Nanobody variants against a DUF1364 domain-containing protein

Target, a DUF1364 domain-containing protein: MSAPKMTKARKLAKGQPCMIRIPGICNGNPETTVLAHYRLAGYSGTGMKPPDEMGAWACSACHDVVDGRVRPKYSWISGGDGSLLSSDRFSSGAIKLMHAEGVMRTQQAIREMGR

Starting nanobody, numbered sequentially like the target: EVQLVESGGGLVQPGGSLRLSCAASGFTGSSFSIIHWVRRAPGKGEELVARLWTDDGTTYYADSVKGRFTISADISKNTAYLQMNSLRVEDTAVYYCARYAYYLEGGRWRPSKKHWGQGTLVTVSS

The two are predicted to dock like this:
């Protein structure tokens, strides 16, 4: 694993389709795609970045969610007293799964491009 | 030359159905596409209605149309569809299709620019 490979993988992400594809969140704009690294708890150490092979092509909206900057919500008005209620649209586990599947889709796509 | 042409719009009563088509040409040799249906209602901005990634079939629908609209594509006819059921007055809008196509060039996928059709009018009125 070397700095040129990490740089090449990040450059490759530009223009690629989002592979995370969070329902209702993904913007589908390839101009915003970056490499969103998936972090396994306990494996990366403090201050270390996961390898680029553990990255998913992510649009800006999906990237914000998988990095924890945005938490998608439902909101509704209670029929009982009219109060505004909200809840998370996705569990943290569901978000992590979508990110991990994005990594798998990304790696498959890279393999197909190399053929 | 790349072209998207929508059809299938018209006047329909509430509760009725329409199927919009988006015929594409000039995308020869593309590996897959990201297809959008967008609508613009009178006095409103654009609303993304549905999206389809044709590589794996992933879809997205706006909350306002979930359960009523279905996006699909027929690769052999190079045509995308929006099946609209249980139509409501608030679905009245001009519907546009849009597409990014991806081509394999030099060992990497290259996206086209976003291409738009001319739009087709859907009017839902009793």
């Amino acid at each position: 694993m070397s700095a040129p490979k990490m740089t090449k993988a990040r450059k490759l992400a530009k223009g690629q389709p989002c592979m995370i594809r969070i329902p209702g969140i993904c913007n589908g704009n390839p101009e915003t795609t970056v490499l969103a690294h998936y972090r396994l708890a306990g494996y990366s150490g403090t201050g270390m970045k996961p390898p680029d092979e553990m990255g998913a092509w992510a649009c800006s909206a999906c990237h914000d969610v998988v990095d924890g900057r945005v938490r998608p919500k439902y909101s509704w008005i209670s029929g009982g007293d009219g109060s505004l209620l909200s809840s998370d649209r996705f569990s943290s586990g569901a978000i992590k799964l979508m990110h991990a599947e994005g990594v798998m889709r990304t790696q498959q796509a890279i393999r197909e491009m190399g053929r | 030359e790349v072209q998207l042409v929508e059809s299938g719009g018209g006047l329909v009563q509430p509760g009725g159905s329409l199927r919009l088509s988006c015929a594409a040409s000039g995308f020869t040799g593309s590996s897959f596409s990201i297809i959008h249906w967008v609508r613009r209602a009178p006095g409103k901005g654009e609303e993304l209605v549905a999206r389809l990634w044709t590589d794996d079939g992933t879809t997205y629908y706006a909350d306002s149309v979930k359960g009523r609209f279905t996006i699909s594509a027929d690769i052999s006819k190079n045509t995308a569809y929006l099946q609209m059921n249980s139509l409501r007055v608030e679905d009245t809008a001009v519907y546009y299709c849009a597409r990014y196509a991806y081509y394999l060039e030099g060992g990497r996928w290259r996206p086209s620019k976003k291409h738009w059709g001319q739009g087709t009018l859907v009017t839902v009125s009793s």

All structures and binding outcomes here were computed, and none was measured in an assay.

1. The first variant put K114L into CDR3 of the starting nanobody, which served as the initial reference. The lysine had made no steady contact with the target. When introduced into this binder, K114L improved predicted binding. The leucine lay against target W76, as did binder W116, while binder P111 reached target P30 and binder D63 formed a salt bridge with target R89. Replacing a charged side chain with a nonpolar one may have given the target tryptophan a better surface to rest on. This variant became the reference.

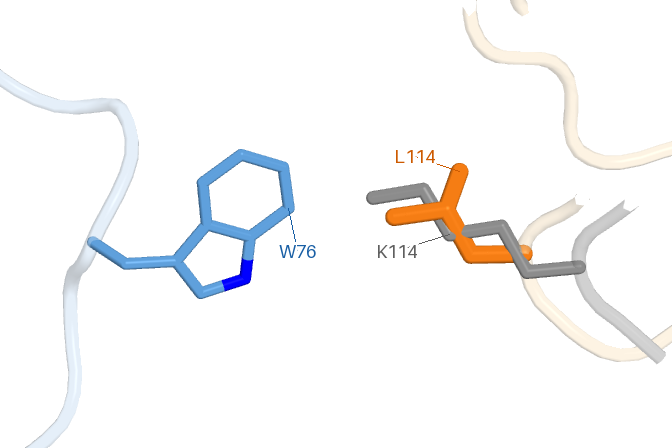
K114L is shown with target W76, with the old side chain in gray, the new one in orange and the target residue in blue. The close-ups each come from a single predicted structure, whose polar contacts are dashed; the text counts only contacts that most of the models share.

2. I34H changed a CDR1 residue that had only grazed target P17. Relative to the reference, the substitution was predicted to benefit binding. The histidine settled against target G28. Binder W53 left target C26 for P17 and G28, and binder Y102 reached target P30, although hydrogen bonds were lost from binder R51 to the target N27 backbone and from binder T58 to target R21. A flat, polar ring plausibly suited the exposed backbone of a glycine better than a branched aliphatic group did. I34H joined K114L in the reference.

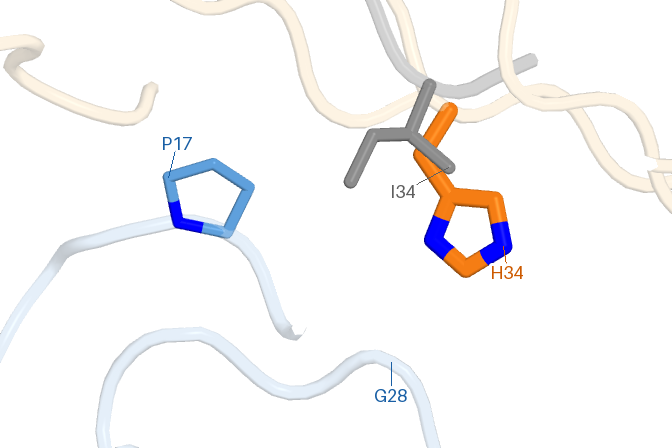
I34H is shown with target P17 and G28.

3. S31V/W109Y combined substitutions in CDR1 and CDR3. Binder S31 had no lasting target contact, whereas W109 hydrogen-bonded through its backbone to target Q16 and rested on P17, W57, A109 and M113. Predicted affinity after S31V/W109Y was improved. V31 also lacked a steady partner, and Y109 kept all of the tryptophan's contacts except target A109. The smaller ring may have fitted this nonpolar patch more comfortably, but this variant alone could not divide the credit. Both substitutions were carried into the reference.

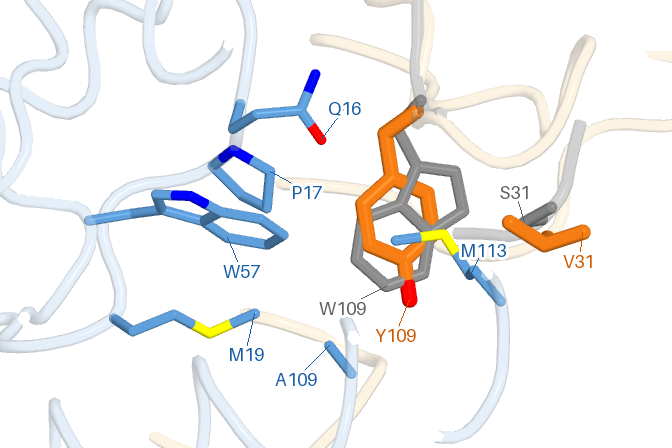
S31V/W109Y is shown with target Q16, P17, M19, W57, A109 and M113.

4. H34I returned isoleucine to the CDR1 position where histidine lay against target G28. The computed call was far worse. The isoleucine only brushed G28, and binder W53 lost target P17 while regaining C26. Binder W116 also picked up target W76. Together with variant 2, this suggested that histidine both covered G28 and helped seat the neighboring W53 against target P17. The reference kept H34.

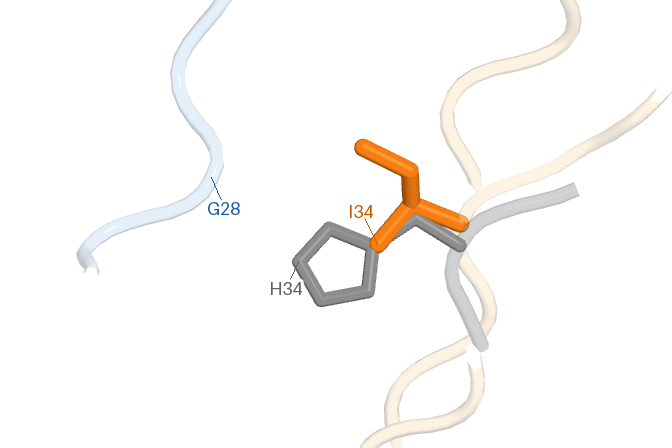
H34I is shown with target G28.

5. Y109T replaced the CDR3 tyrosine that touched target P17, W57 and M113 and made a backbone hydrogen bond to Q16. With this substitution, the binder's engagement with the target was expected to be severely impaired. The variant could not be placed on the target with confidence, so its contacts were unknown. Threonine was probably too short to span the nonpolar surface that the ring had covered. Y109 was retained.

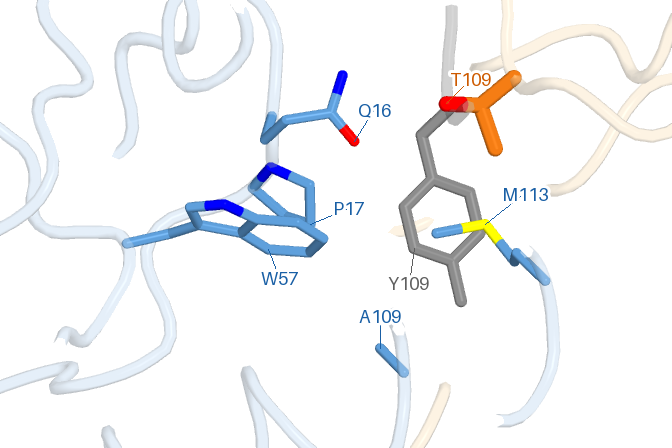
Y109T is laid onto the reference pose beside target Q16, P17, W57, A109 and M113.

6. Y102F removed the hydroxyl from a CDR3 tyrosine that rested on target P17 and P30. The modelled result was essentially unaltered binding. Phenylalanine kept both proline contacts, binder Y109 added packing against target Q16, and binder W116 met target W76 and I77. Aromatic faces stack well on proline rings, so the ring appeared to do the work here, with the hydroxyl contributing little. The added contacts brought no clear advantage, and the reference kept Y102.

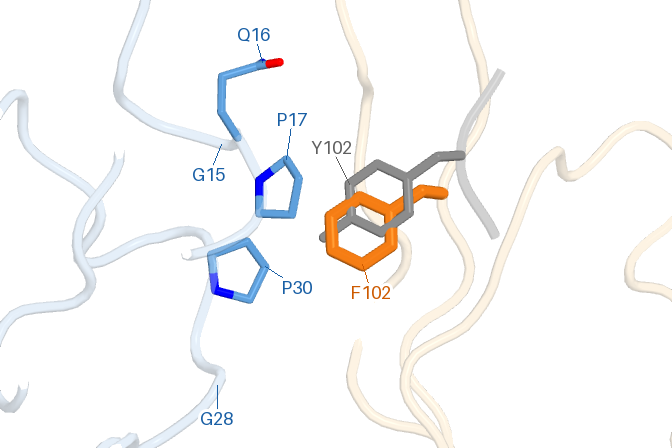
Y102F is shown with target G15, Q16, P17, G28 and P30.

7. Y109W restored the original tryptophan while leaving binder V31 in place. The tyrosine had contacted target P17, W57 and M113, with its backbone bonded to Q16. Introduced into this binder, Y109W impaired predicted binding. Tryptophan kept those contacts and added target M19 and A109. Binder H34 gained target P17, but binder W53 traded target P17 and G28 for C26. The bulkier ring may have shifted how the other loops sat, despite touching more of the target itself. This single substitution supported a contribution from tyrosine in variant 3, and the reference stood.

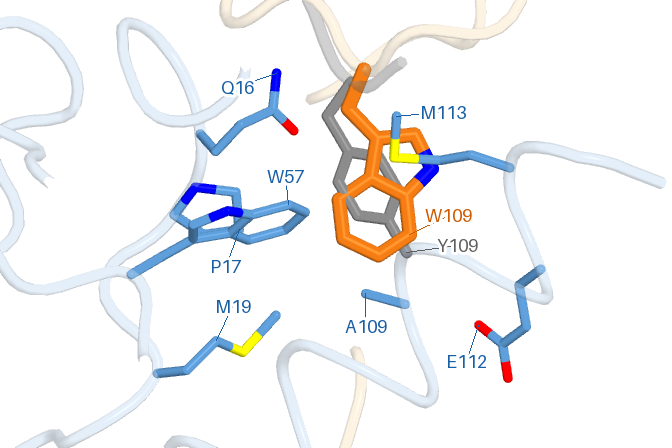
Y109W is shown with target Q16, P17, M19, W57, A109, E112 and M113.

8. Y102F/Y109R altered two CDR3 tyrosines, the first lying on target P17 and P30 and the second on P17, W57 and M113, with a backbone bond to Q16. Relative to the reference, the pair was predicted to be strongly detrimental to binding. No reliable bound arrangement emerged. Since Y102F alone had been neutral, suspicion fell on the arginine, which would bring a flexible, charged side chain to a largely nonpolar patch. Neither substitution was kept.

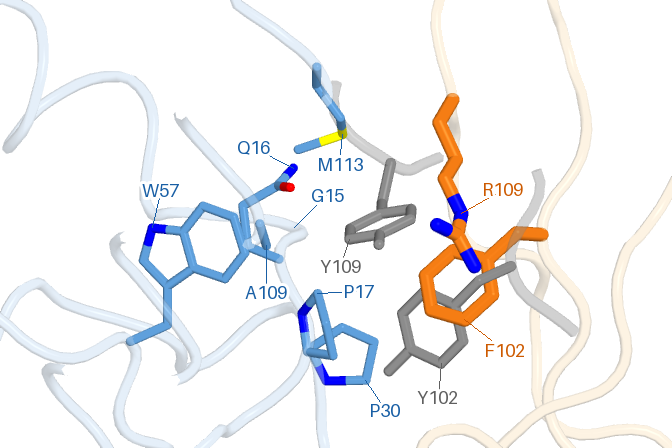
Y102F/Y109R is laid onto the reference pose beside target G15, Q16, P17, P30, W57, A109 and M113.

9. W53S/D56N changed CDR2, where W53 lay across target P17, R21 and G28 and D56 formed salt bridges with target R21 and R105. Predicted affinity after the pair was greatly reduced, and the binder's position on the target became uncertain. Serine would remove a broad packing surface, and asparagine would remove the charge facing the two arginines. Either loss or both could have been responsible. The reference was unchanged.

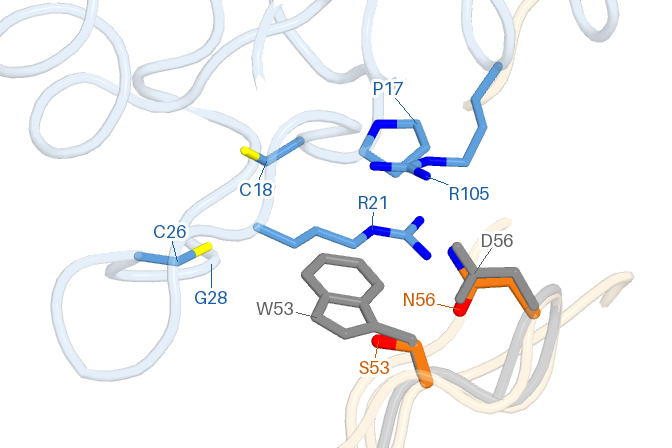
W53S/D56N is laid onto the reference pose beside target P17, C18, R21, C26, G28 and R105.

10. W53I/R108F replaced the same CDR2 tryptophan, on target P17, R21 and G28, together with a CDR3 arginine that leaned on target L12 and hydrogen-bonded to the backbones of L12 and K14. The computed call was far worse, with no dependable structure of the complex. Isoleucine is nonpolar but lacks the wide, flat face of tryptophan, and a phenylalanine side chain cannot donate hydrogen bonds to backbone carbonyls. Both were plausible causes, and the variant did not separate them. Neither substitution went forward.

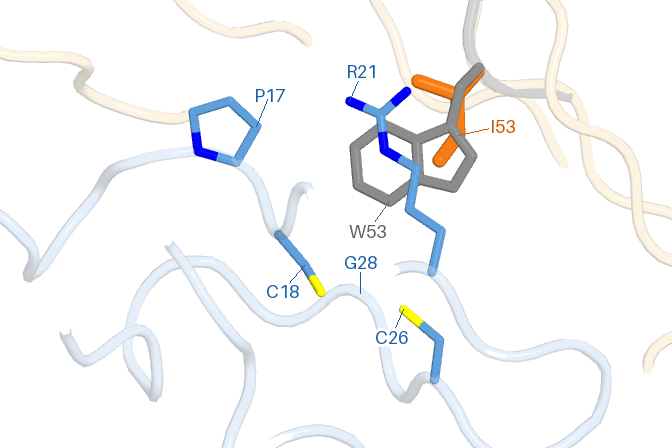
W53I is laid onto the reference pose beside target P17, C18, R21, C26 and G28.

11. G107M added a side chain at a CDR3 glycine that made only glancing contact with target M113. With G107M, the binder's engagement was expected to be greatly impaired. Yet the methionine did pack against M113, and binder V38, L48 and W116 all gained contact with target W76, so the contacts did not explain the result. One possibility was that the loop needed the backbone freedom of glycine to position the adjacent R108 and Y109. The reference kept G107.

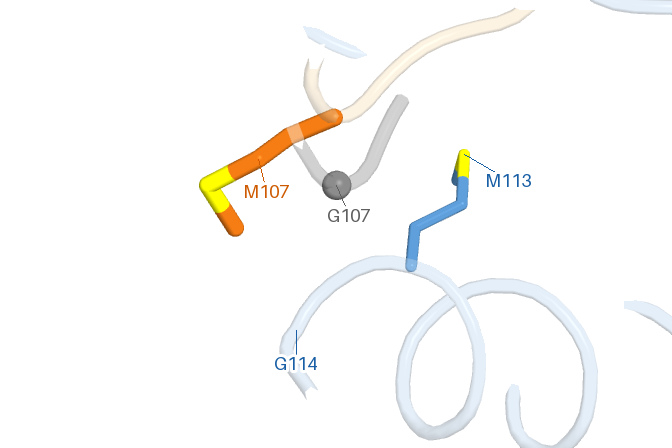
G107M is shown with target M113 and G114.

12. Y102L put an aliphatic side chain in place of the CDR3 ring that touched target P17 and P30. The modelled result was severely impaired binding, and no trustworthy pose was available to show new contacts. Given that phenylalanine had been tolerated, hydrophobicity alone seemed insufficient here. The two prolines probably called for the reach and flatness of an aromatic ring. Y102 stayed in the reference.

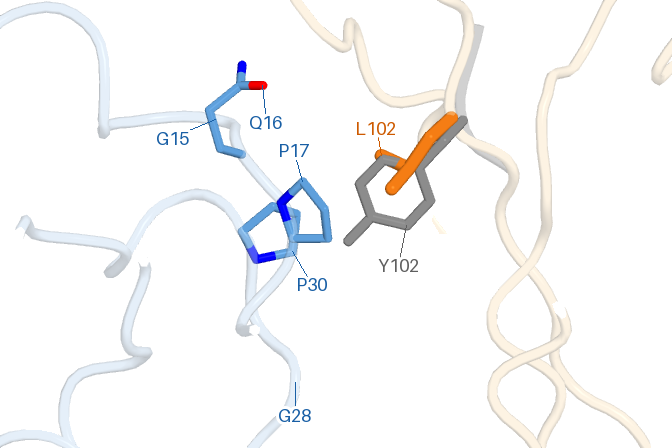
Y102L is laid onto the reference pose beside target G15, Q16, P17, G28 and P30.

13. G107T placed a small, branched residue at the CDR3 glycine that skimmed target M113. When introduced into this binder, it sharply impaired predicted binding, and the complex could not be modelled with confidence. A long nonpolar side chain and a short polar one had now both fared badly, which pointed to a need for glycine's flexibility or minimal size. The substitution was dropped.

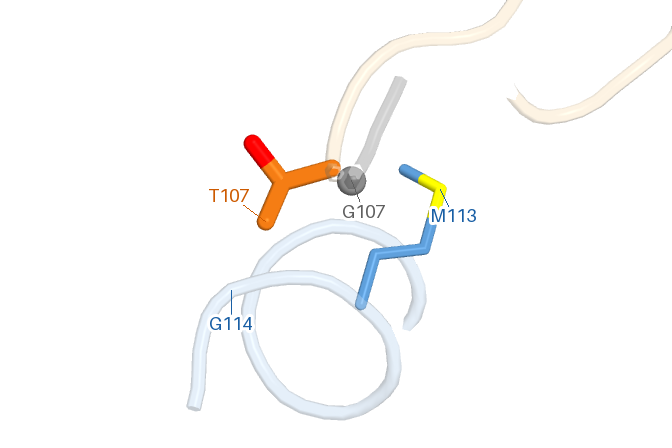
G107T is laid onto the reference pose beside target M113 and G114.

14. Y102F/Y109P changed the binder tyrosine on target P17 and P30 along with the one that covered P17, W57 and M113 and bonded through its backbone to Q16. Against the reference, the pair was predicted to be highly detrimental to binding. It yielded no credible pose. Proline was the likelier cause, because Y102F alone had made little difference. It would remove the aromatic ring, constrain the loop and eliminate a backbone NH that may have served the bond to target Q16. The reference stood.

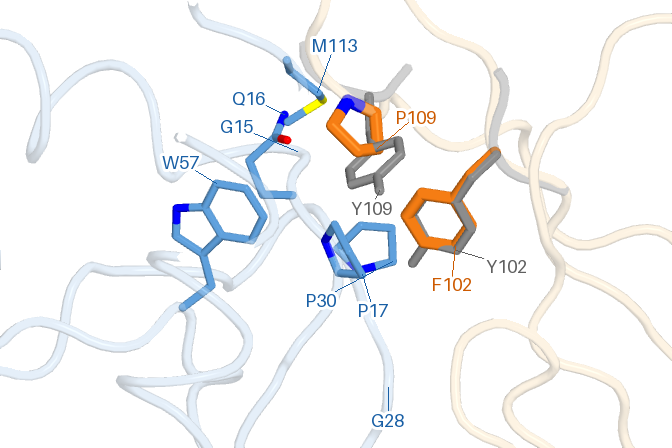
Y102F/Y109P is laid onto the reference pose beside target G15, Q16, P17, G28, P30, W57 and M113.

15. Y109R alone replaced the CDR3 tyrosine that contacted target Q16, P17, W57 and M113. Predicted affinity after Y109R was greatly reduced, and the binder had no well-defined placement. Arginine was therefore enough to produce a loss like that of variant 8 without Y102F. The threonine and proline variants suggested that the missing aromatic ring was the common problem, with charge perhaps an added cost. The reference kept Y109.

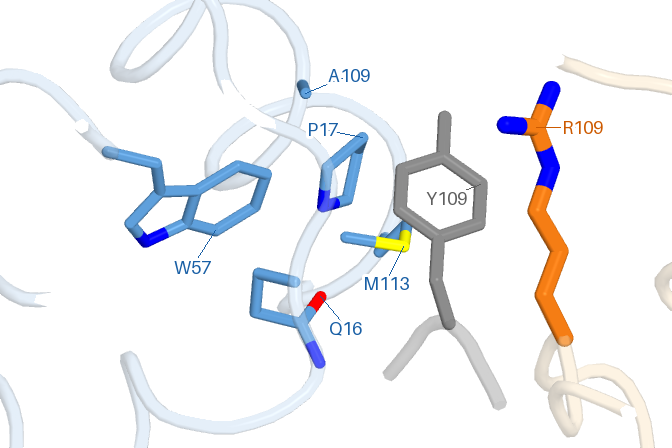
Y109R is laid onto the reference pose beside target Q16, P17, W57, A109 and M113.

The best design overall was variant 3, which carried S31V/I34H/W109Y/K114L. It was predicted to bind far better than the starting nanobody, with moderate confidence in the modelled interface.

Its sequence: EVQLVESGGGLVQPGGSLRLSCAASGFTGSVFSHIHWVRRAPGKGEELVARLWTDDGTTYYADSVKGRFTISADISKNTAYLQMNSLRVEDTAVYYCARYAYYLEGGRYRPSKLHWGQGTLVTVSS

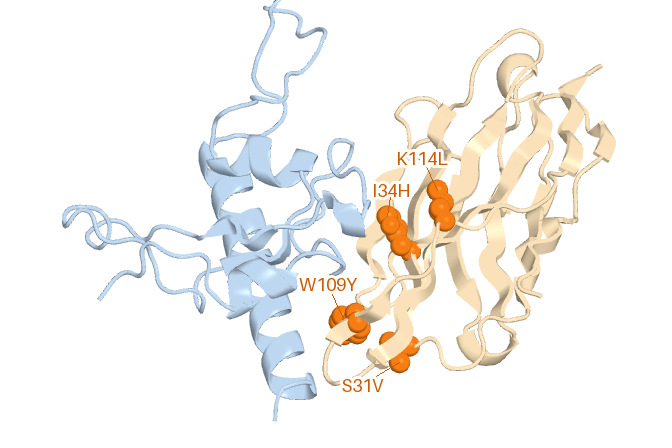
The whole final complex is shown with the target in pale blue, the binder in pale orange and the side chains of S31V/I34H/W109Y/K114L as orange spheres.

The predictions favored a binder that covered the mostly looped target stretch from K14 to P30 with flat rings. Target P17 was central, contacted by binder F32, W53, Y102 and Y109. At binder position 109, which also reached target W57 and M113, tyrosine was preferred to tryptophan. Position 102 accepted tyrosine or phenylalanine, and position 34 favored histidine against target G28. Leucine was preferred to lysine at binder position 114, although its contact with target W76 did not persist in the final model. V31 had no demonstrated role.

Around these rings, the favored design paired binder D55 and D56 with target R21, and D56 also with target R105. Binder R51 hydrogen-bonded to the target backbone at C26 and N27, and binder R108 did so at L12 and K14. None of these residues, nor W53, was changed alone, so their individual importance remained an inference.

The predictions argued against the nonaromatic residues tried at binder positions 102 and 109, isoleucine at 34, a side chain in place of G107, and the loss of W53 together with D56 or R108. They favored well-fitted rings and a glycine in the CDR3 loop over larger side chains that merely touched more of the target.